How do you grip a surface that keeps changing sign? On this mannose-6-phosphate isomerase, from an unclassified Candidatus Melainabacteria, acidic and basic side chains sit side by side among isoleucines, tyrosines and a glycine-rich loop. A binder has to pair the charges and still cover the greasy patches between them.

Target: MSKLNELLKLEERPWGGYVILLNEAKYKVKKLIINPKKRFSLQYHNKRNETWTVVKGELKITVDKHEKIYSYGETISVPIGILHRIENIGGDTAEVIEVQTGTYFGEDDIVRLEDDFGRIK

Starting antibody Fv: VH: EVQLQQSGAELVKPGASVKLSCTASGFLIYGHYMHWVKQRPEQGLEWIGRIYPAEGDTKYDPKFQGKATITADTSSNTAYLQLSSLTSEDTAVYYCARPYLMDYWGQGTTLTVSS VL: DIVLTQSQKFMSTSVGDRVSVTCKASQNIDKYLAWYQQKPGQSPKALIYSASSRHSGVPDRFTGSGSGTDFTLTISNVQSEDLAEYFCQQDQSDAFTFGGGTKLEIK

This is the structural model for those sequences.
């Protein structure tokens, strides 16, 4: 499989999914797709920062102790080790561009505290 | 500073059509869902539908299929509600809104349909 | 279609009282219920989203509770400016549905 074909692959998740747009040694870029009334786990990761820009829909976003509704064009940073979650409280799909920076971008760096889908280890 | 300014009151005859407008300031409607709601004293609030202007995507309550057409003009930052084949049942106040993300409702437009 | 029922059309109370406005959904809507206030001559104003989350600027005396099919808006320490009609609204489905409203009068 070419690297381009892998970048276009939709990774399905119970809350929606994501597409990897760029996957480099120093950074990774994803488009997150969050289905109506779904949220991903309340989680943190130890080896990367994330920056989120909302590009479609309205989302309730938790970072640390702060919770706010974000809409088109708004951006928030998620530091290493900080609890975060995105919830789509709307009736339509929502989309977020996520830029990851750090030393490691593997999915096994995710630590989940609350999960609607039973994925807590 | 976010405002939704709606067009003025309309008095129209049965069978006609009308096009109501809702102009946004303080944000661009391009990337936001814009909703329309009908209110009559005896019937309360009824959701008509919404548009996502960036994609032109619309959804309507089934009761308003064929009655209502929602459009948007992103260059004028304006959403529109067109109502066709007007009857006395269309006499109401019509609101545009971004209701459940932020508390932004237009001031309402009174439509009166009378012989 | 999801029907929302507000069984009391009118309620009367006094400044300082505690009142509860109820809303019952015809089917499970999880937490996806909002509350709106409409004062005479004004457009609706959002109070509560997701059953219990207050919108910015809404006084702490407004509290939402419930999930599934039974929901309550509680107004503690009622003030004279709380004279309004209160509507519940669901968005669990693709289309919004509103309750019939409850008019609150202040003595």
């Amino acid at each position: 499989m070419s690297k381009l074909n892998e970048l276009l692959k939709l990774e399905e998740r119970p809350w929606g999914g994501y597409v990897i747009l760029l996957n480099e040694a120093k950074y990774k870029v994803k488009k997150l797709i969050i289905n109506p009334k779904k949220r991903f786990s309340l989680q943190y990761h130890n080896k990367r920062n994330e920056t989120w820009t909302v590009v479609k829909g309205e989302l309730k976003i938790t970072v640390d102790k702060h919770e706010k509704i974000y809409s088109y064009g708004e951006t928030i940073s998620v530091p290493i080790g900080i609890l975060h979650r995105i919830e789509n409280i709307g009736g339509d799909t929502a989309e977020v561009i996520e830029v990851q920076t750090g030393t490691y971008f593997g999915e096994d760096d995710i630590v989940r505290l609350e999960d609607d889908f039973g994925r807590i280890k | 500073e976010v405002q939704l300014q709606q067009s003025g009151a309309e008095l129209v005859k049965p069978g006609a059509s009308v096009k109501l407008s809702c102009t946004a300031s303080g944000f661009l409607i391009y990337g936001h869902y814009m909703h329309w709601v009908k209110q009559r004293p005896e019937q309360g609030l009824e959701w008509i539908g919404r548009i996502y202007p960036a994609e032109g995507d619309t959804k309507y309550d089934p009761k308003f299929q064929g009655k209502a057409t929602i459009t948007a003009d992103t260059s004028s930052n304006t959403a529109y509600l067109q109502l066709s084949s007007l009857t006395s049942e269309d006499t109401a106040v019509y609101y545009c809104a971004r209701p459940y993300l932020m508390d932004y409702w237009g001031q309402g437009t009174t439509l009166t349909v009378s012989s | 279609d999801i029907v929302l029922t507000q069984s009391q059309k009118f309620m009367s109370t006094s400044v300082g009282d505690r009142v509860s406005v109820t809303c019952k959904a015809s089917q499970n809507i999880d937490k996806y219920l909002a509350w709106y206030q409409q004062k005479p001559g004004q457009s609706p104003k959002a109070l509560i989203y997701s059953a219990s989350s207050r919108h910015s600027g809404v006084p702490d005396r407004f509290t939402g509770s419930g999930s599934g099919t039974d929901f309550t808006l509680t107004i503690s320490n009622v003030q004279s400016e709380d004279l309004a009609e209160y509507f519940c609204q669901q968005d669990q489905s693709d289309a919004f549905t509103f309750g019939g409203g409850t008019k609150l009068e202040i003595k």

Every structure and outcome here is a computer prediction, with no lab measurement behind it. Antibody residues carry H: or L: for the heavy or light chain and are numbered sequentially along each; unprefixed residues belong to the target. The parent is the best design so far.

## Mutant 1: L:49 and L:94

With L:tyrosine 49 to asparagine and L:aspartate 94 to asparagine, the antibody is predicted to bind more strongly than its parent. Framework position L:49 trades packing against Ile69 for a hydrogen bond to Lys60, which L:Ser50 and L:Ser53 now bond too. In CDR-L3, the uncharged L:Asn94 settles against Gly91. Either substitution could be responsible, and both carry forward.

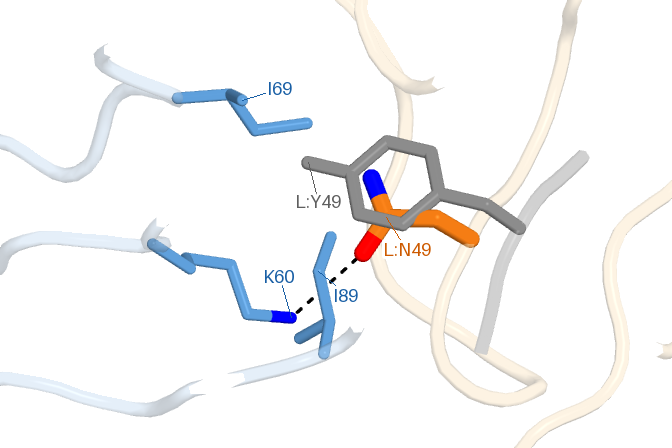
L:tyrosine 49 to asparagine near Lys60, Ile69 and Ile89, with the old side chain gray, the new one orange and target residues blue. In every panel, a dashed line is a polar contact in that particular model; a bond that most other predictions lack is treated as absent in the text.

## Mutant 2: H:100 and L:32

Under H:tyrosine 100 to glutamine plus L:tyrosine 32 to aspartate, the modelled interaction is strongly disfavoured, and no reliable pose emerges. In the parent, the CDR-H3 ring lies against Glu58, Ile89 and Gly90, while the CDR-L1 ring covers Lys37 and Ile89 and bonds to Glu87. Smaller polar groups probably cannot replace that much surface.

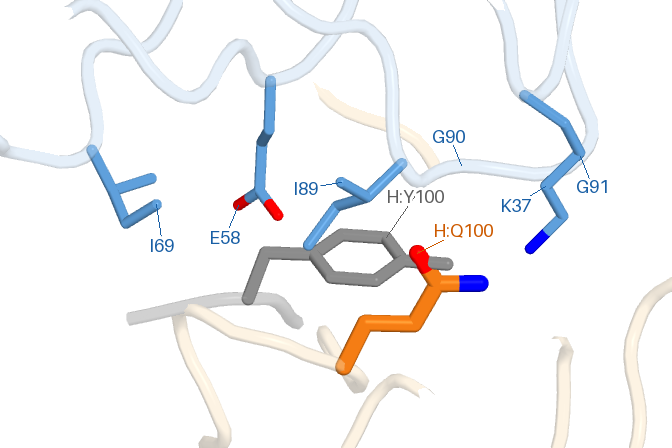
H:tyrosine 100 to glutamine, with Glu58, Ile89 and Gly90.

## Mutant 3: L:55 and L:91

L:histidine 55 to lysine and L:aspartate 91 to serine are expected to make a less potent binder. Position L:55 has no stable hold on the target either way. L:Ser91 manages a backbone hydrogen bond to Lys37 but cannot keep the aspartate's salt bridge to it, the likelier cause. Two hydrogen bonds to Lys60 also disappear.

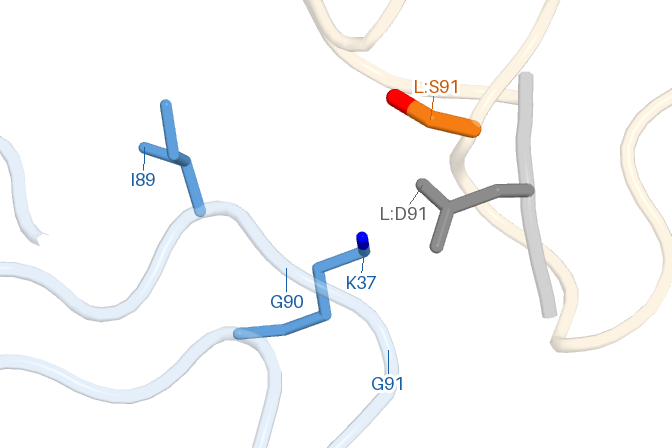
L:aspartate 91 to serine, with Lys37, Gly90 and Gly91.

## Mutant 4: H:31, H:52, L:49 and L:93

Introducing H:glycine 31 to valine, H:tyrosine 52 to aspartate, L:asparagine 49 to phenylalanine and L:serine 93 to glutamine sharply lowers predicted affinity. Phenylalanine cannot make L:Asn49's hydrogen bond to Lys60, and the other three positions only graze the target in the parent. Without a trustworthy pose, the contacts cannot explain so large a drop.

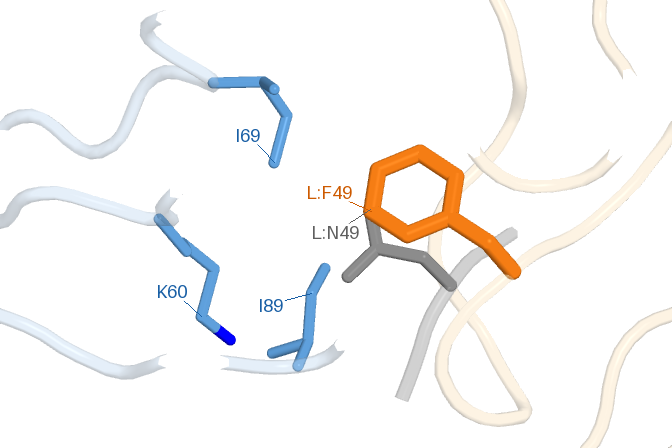
L:asparagine 49 to phenylalanine, with Lys60, Ile69 and Ile89.

## Mutant 5: H:52 and L:50

After H:tyrosine 52 to arginine and L:serine 50 to tryptophan, computed engagement likely remains steady. H:Arg52 bonds to the Val55 backbone, and L:Trp50 gives up the Lys60 hydrogen bond to cover Ile69 and Ile89. Meanwhile the H:Glu55 salt bridge to Lys56 breaks. Gains and losses seem to cancel, and the parent stays.

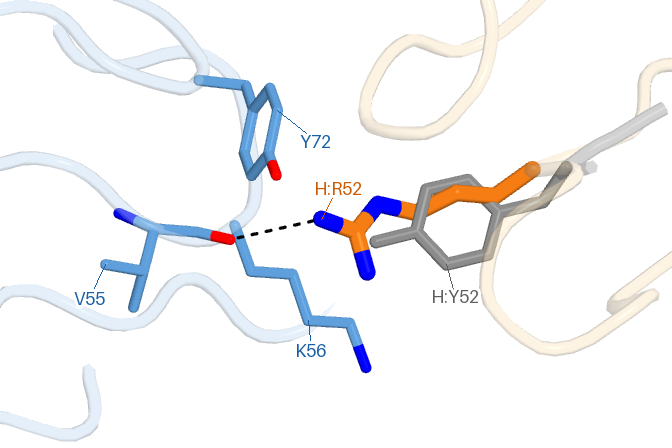
H:tyrosine 52 to arginine, with Val55, Lys56 and Tyr72.

## Mutant 6: L:32 and L:50

The mutant with L:tyrosine 32 to tryptophan and L:serine 50 to threonine is predicted to bind about as strongly as the parent. Tryptophan loses the tyrosine's hydrogen bonds but still covers Lys37 and Ile89, suggesting that the ring matters more than the hydroxyl. Threonine keeps the Lys60 bond and adds contact with Ile89. Neither is retained.

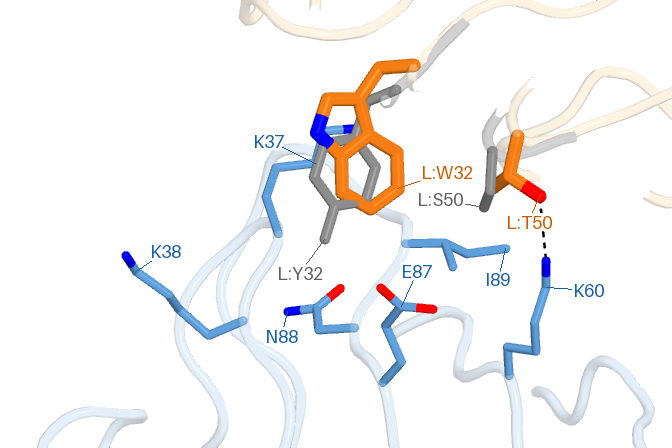
L:tyrosine 32 to tryptophan and L:serine 50 to threonine, with Lys37, Lys60, Glu87 and Ile89.

## Mutant 7: H:98 and H:99

With H:arginine 98 to isoleucine and H:proline 99 to arginine, both in CDR-H3, the modelled interaction is favoured. Position H:98 merely loses a glancing contact with Ser71. But where proline hardly reached Glu58, H:Arg99 lies along it, forms a salt bridge and bonds to the Ile69 backbone. Neighbouring H:Tyr100 gains hydrogen bonds to Glu58 and Gly91. The new charge pair is the plausible driver, and this mutant becomes the parent.

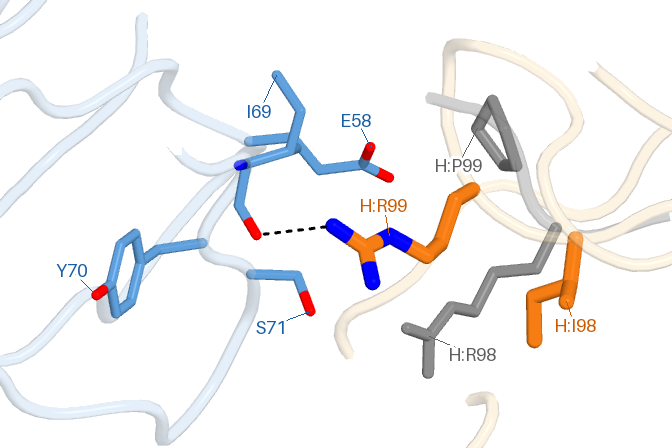
H:proline 99 to arginine and H:arginine 98 to isoleucine, with Glu58, Ile69 and Ser71.

## Mutant 8: H:32, H:98, L:29 and L:49

H:histidine 32 to arginine, H:isoleucine 98 to arginine, L:isoleucine 29 to valine and L:asparagine 49 to tyrosine together give a binder expected to be more potent. In CDR-H1, the longer H:Arg32 keeps histidine's hydrogen bond to Ser71, packs against that residue and reaches the Tyr72 backbone. H:Tyr33 beside it now engages Glu58.

L:Tyr49 returns to Ile69 and the Lys60 hydrogen bonds go, so those look dispensable. H:Arg98 and L:Val29 make no lasting contact. All four carry forward, with none isolated as the cause.

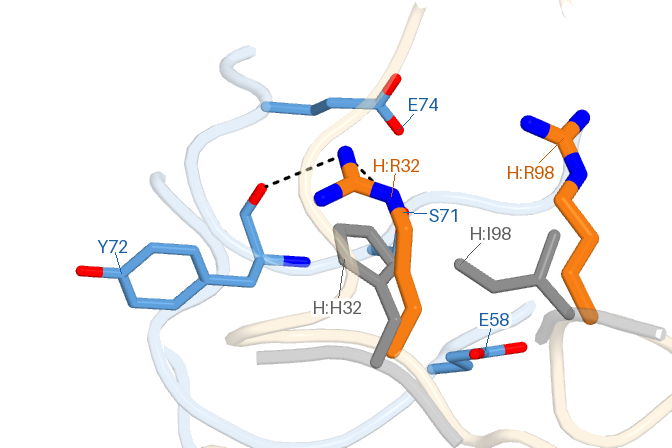
H:histidine 32 to arginine and H:isoleucine 98 to arginine, with Glu58, Ser71 and Tyr72.

## Mutant 9: H:99 and L:32

Introducing H:arginine 99 to phenylalanine and L:tyrosine 32 to aspartate greatly lowers predicted affinity. Phenylalanine has no charge to offer Glu58 and loses touch with the target, while L:Asp32 leaves Lys37 and only brushes Lys38. The antibody shifts position, perhaps because both chains lose a foothold at once.

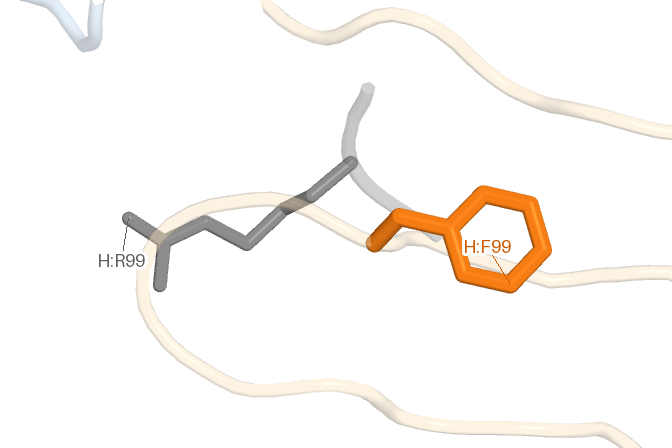
H:arginine 99 to phenylalanine, with the old binder laid onto the new pose and no target residue close enough to draw.

## Mutant 10: H:31 and L:31

With H:glycine 31 to leucine and L:lysine 31 to arginine, computed engagement likely fades a great deal. L:Arg31 keeps the salt bridge to Glu87 but now presses against the similarly charged Arg39. H:Leu31 packs against Tyr72, while H:Tyr30 loses that contact and H:Tyr33 lets go of Glu58. Crowding in CDR-H1, repulsion, or both may be at work.

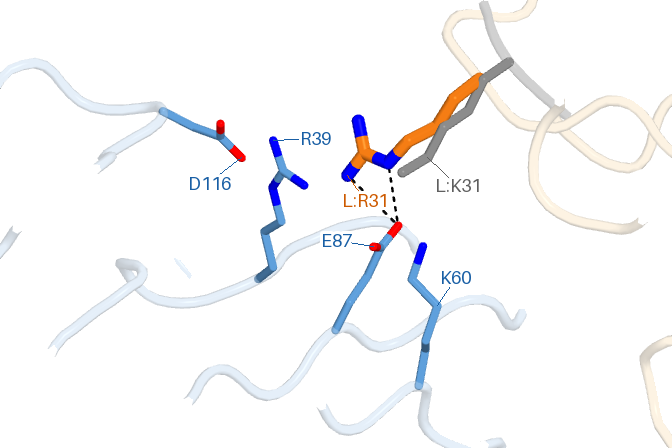
L:lysine 31 to arginine, with Arg39, Lys60 and Glu87.

## Mutant 11: H:101 and L:32

Combining H:leucine 101 to serine with L:tyrosine 32 to aspartate yields far weaker predicted binding than the parent's. Serine hydrogen-bonds to Glu58 and aspartate forms a salt bridge with Lys37, which sounds attractive. But leucine's packing across Ile69 and Ile89 is gone, the pose moves, and H:Arg99 loses its Glu58 salt bridge. New polar contacts apparently do not repay those losses.

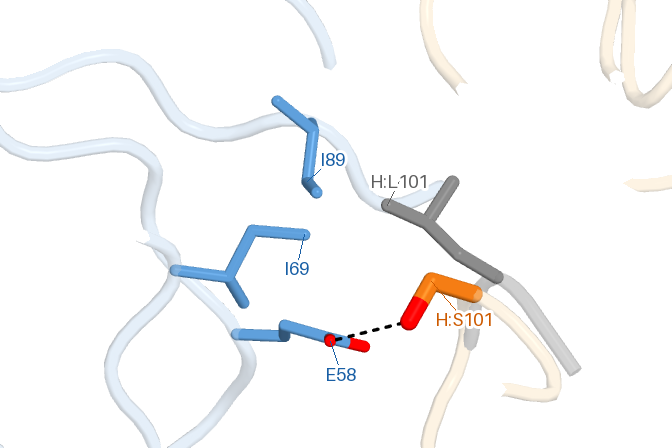
H:leucine 101 to serine, with Glu58, Ile69 and Ile89.

## Mutant 12: H:99, H:101, L:32 and L:52

Under H:arginine 99 to glutamate, H:leucine 101 to serine, L:tyrosine 32 to glutamate and L:serine 52 to asparagine, the modelled interaction is heavily disfavoured, with no dependable pose. An acid at H:99 would face Glu58 and probably repel it, and the side chains covering the isoleucines and Lys37 are replaced too. L:Ser52 has no steady contact to lose.

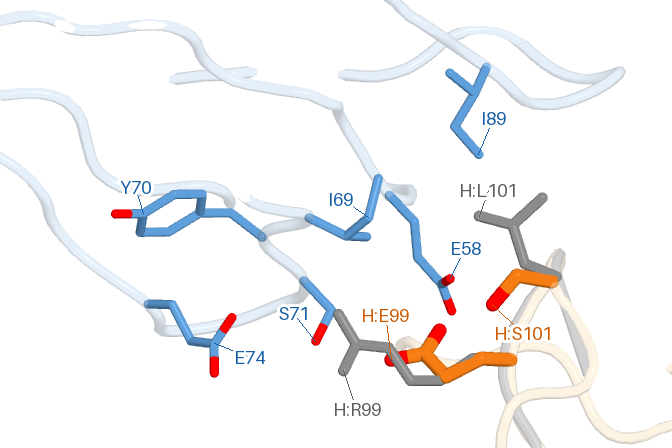
H:arginine 99 to glutamate and H:leucine 101 to serine, laid onto the earlier design's pose, with Glu58, Ile69 and Ile89.

## Mutant 13: H:33, H:52, H:59 and L:91

H:tyrosine 33 to histidine, H:tyrosine 52 to arginine, H:lysine 59 to tyrosine and L:aspartate 91 to glutamine are expected to leave the binder less potent. Asp92 loses its hydrogen bond from H:Tyr33 and its salt bridges from H:Lys59 and H:Arg50. H:Arg52 drops the tyrosine's bond to the Gly57 backbone, and the salt bridges to Lys37 and Lys56 vanish. The cost is probably shared across these polar contacts.

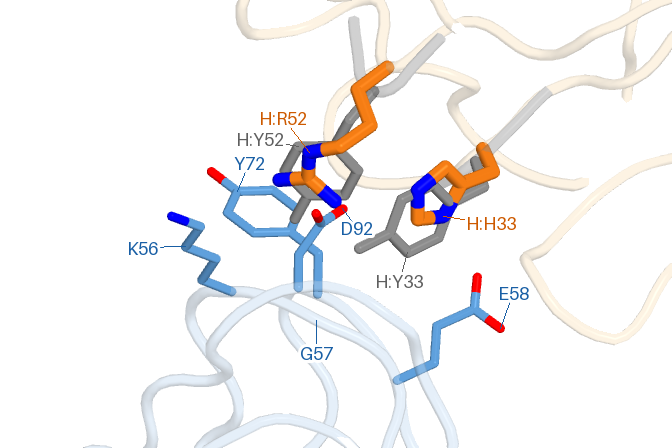
H:tyrosine 52 to arginine and H:tyrosine 33 to histidine, with Gly57, Glu58 and Asp92.

## Mutant 14: H:31, H:33, H:99 and H:100

Introducing H:glycine 31 to leucine, H:tyrosine 33 to glutamate, H:arginine 99 to serine and H:tyrosine 100 to proline cuts predicted affinity steeply, and the complex cannot be placed with confidence. The last three all hold Glu58 in the parent. Glutamate would add like charge there, serine cannot form a salt bridge, and proline lacks both the aromatic ring and a backbone NH.

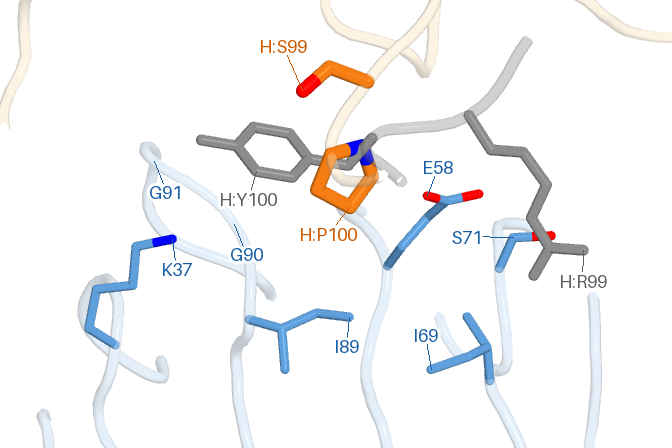
H:tyrosine 100 to proline and H:arginine 99 to serine, with Glu58, Ile89, Gly90 and Gly91.

## Mutant 15: H:31 and H:100

After H:glycine 31 to aspartate and H:tyrosine 100 to asparagine, computed engagement likely falls a long way. H:Asn100 keeps the backbone bond to Glu58 and gains one to Asp92, but no longer covers Ile89, Gly90 and Gly91. H:Asp31 meets Tyr72 while H:Tyr30 and H:Tyr33 lose their respective holds on Tyr72 and Glu58, echoing mutant 10. A side chain at H:31 may unsettle the loop.

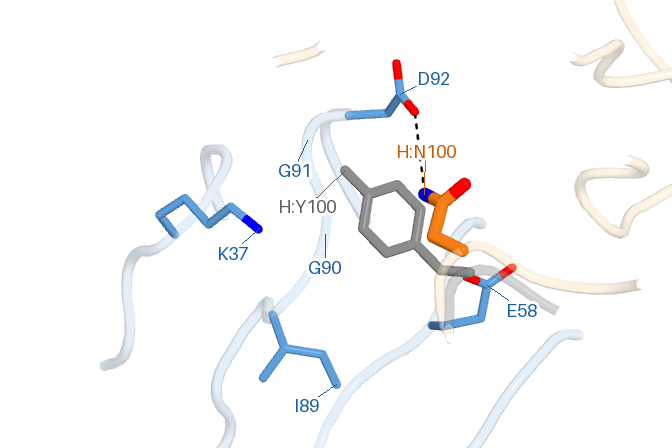
H:tyrosine 100 to asparagine, with Glu58, Ile89, Gly90, Gly91 and Asp92.

## What the target asks for

Mutant 8 is the best design overall, predicted to bind far better than the start, with moderate confidence in its interface. Its net substitutions are H:histidine 32 to arginine, H:proline 99 to arginine, L:isoleucine 29 to valine and L:aspartate 94 to asparagine.

Final design: VH: EVQLQQSGAELVKPGASVKLSCTASGFLIYGRYMHWVKQRPEQGLEWIGRIYPAEGDTKYDPKFQGKATITADTSSNTAYLQLSSLTSEDTAVYYCARRYLMDYWGQGTTLTVSS VL: DIVLTQSQKFMSTSVGDRVSVTCKASQNVDKYLAWYQQKPGQSPKALIYSASSRHSGVPDRFTGSGSGTDFTLTISNVQSEDLAEYFCQQDQSNAFTFGGGTKLEIK

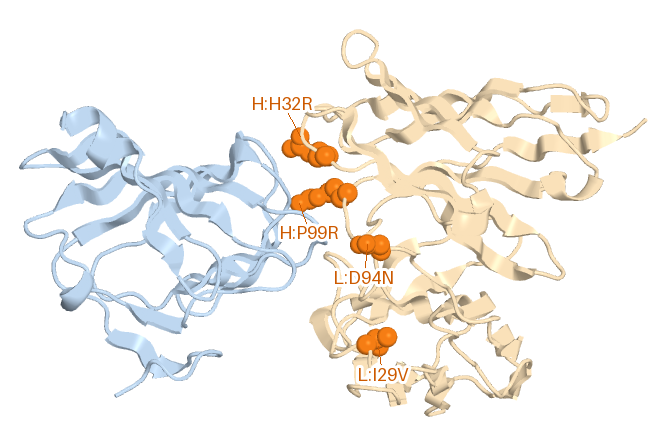
The whole final complex, with the target pale blue, the binder pale orange and side chains that differ from the start as orange spheres.

The predictions favor a CDR-H3 with three complementary side chains: arginine at H:99 for Glu58, tyrosine at H:100 over Ile89 and the glycines, and hydrophobic H:Leu101 across both isoleucines. Around it, they favor H:Arg32 reaching Ser71 and Tyr72, H:Tyr33 between Glu58 and Asp92, basic H:Arg50 and H:Lys59 at Asp92, and an acid at L:91 plus an aromatic at L:32 for Lys37. Positions L:49, L:50 and H:52 seem more flexible.

They disfavour replacing H:Gly31, putting acids at L:32, removing the charge at H:99 or L:91, and trading CDR-H3's packing for smaller polar groups. Substitutions always came in combination, so each preference is an inference, but the pattern is consistent: pair the charges without uncovering the surface between them.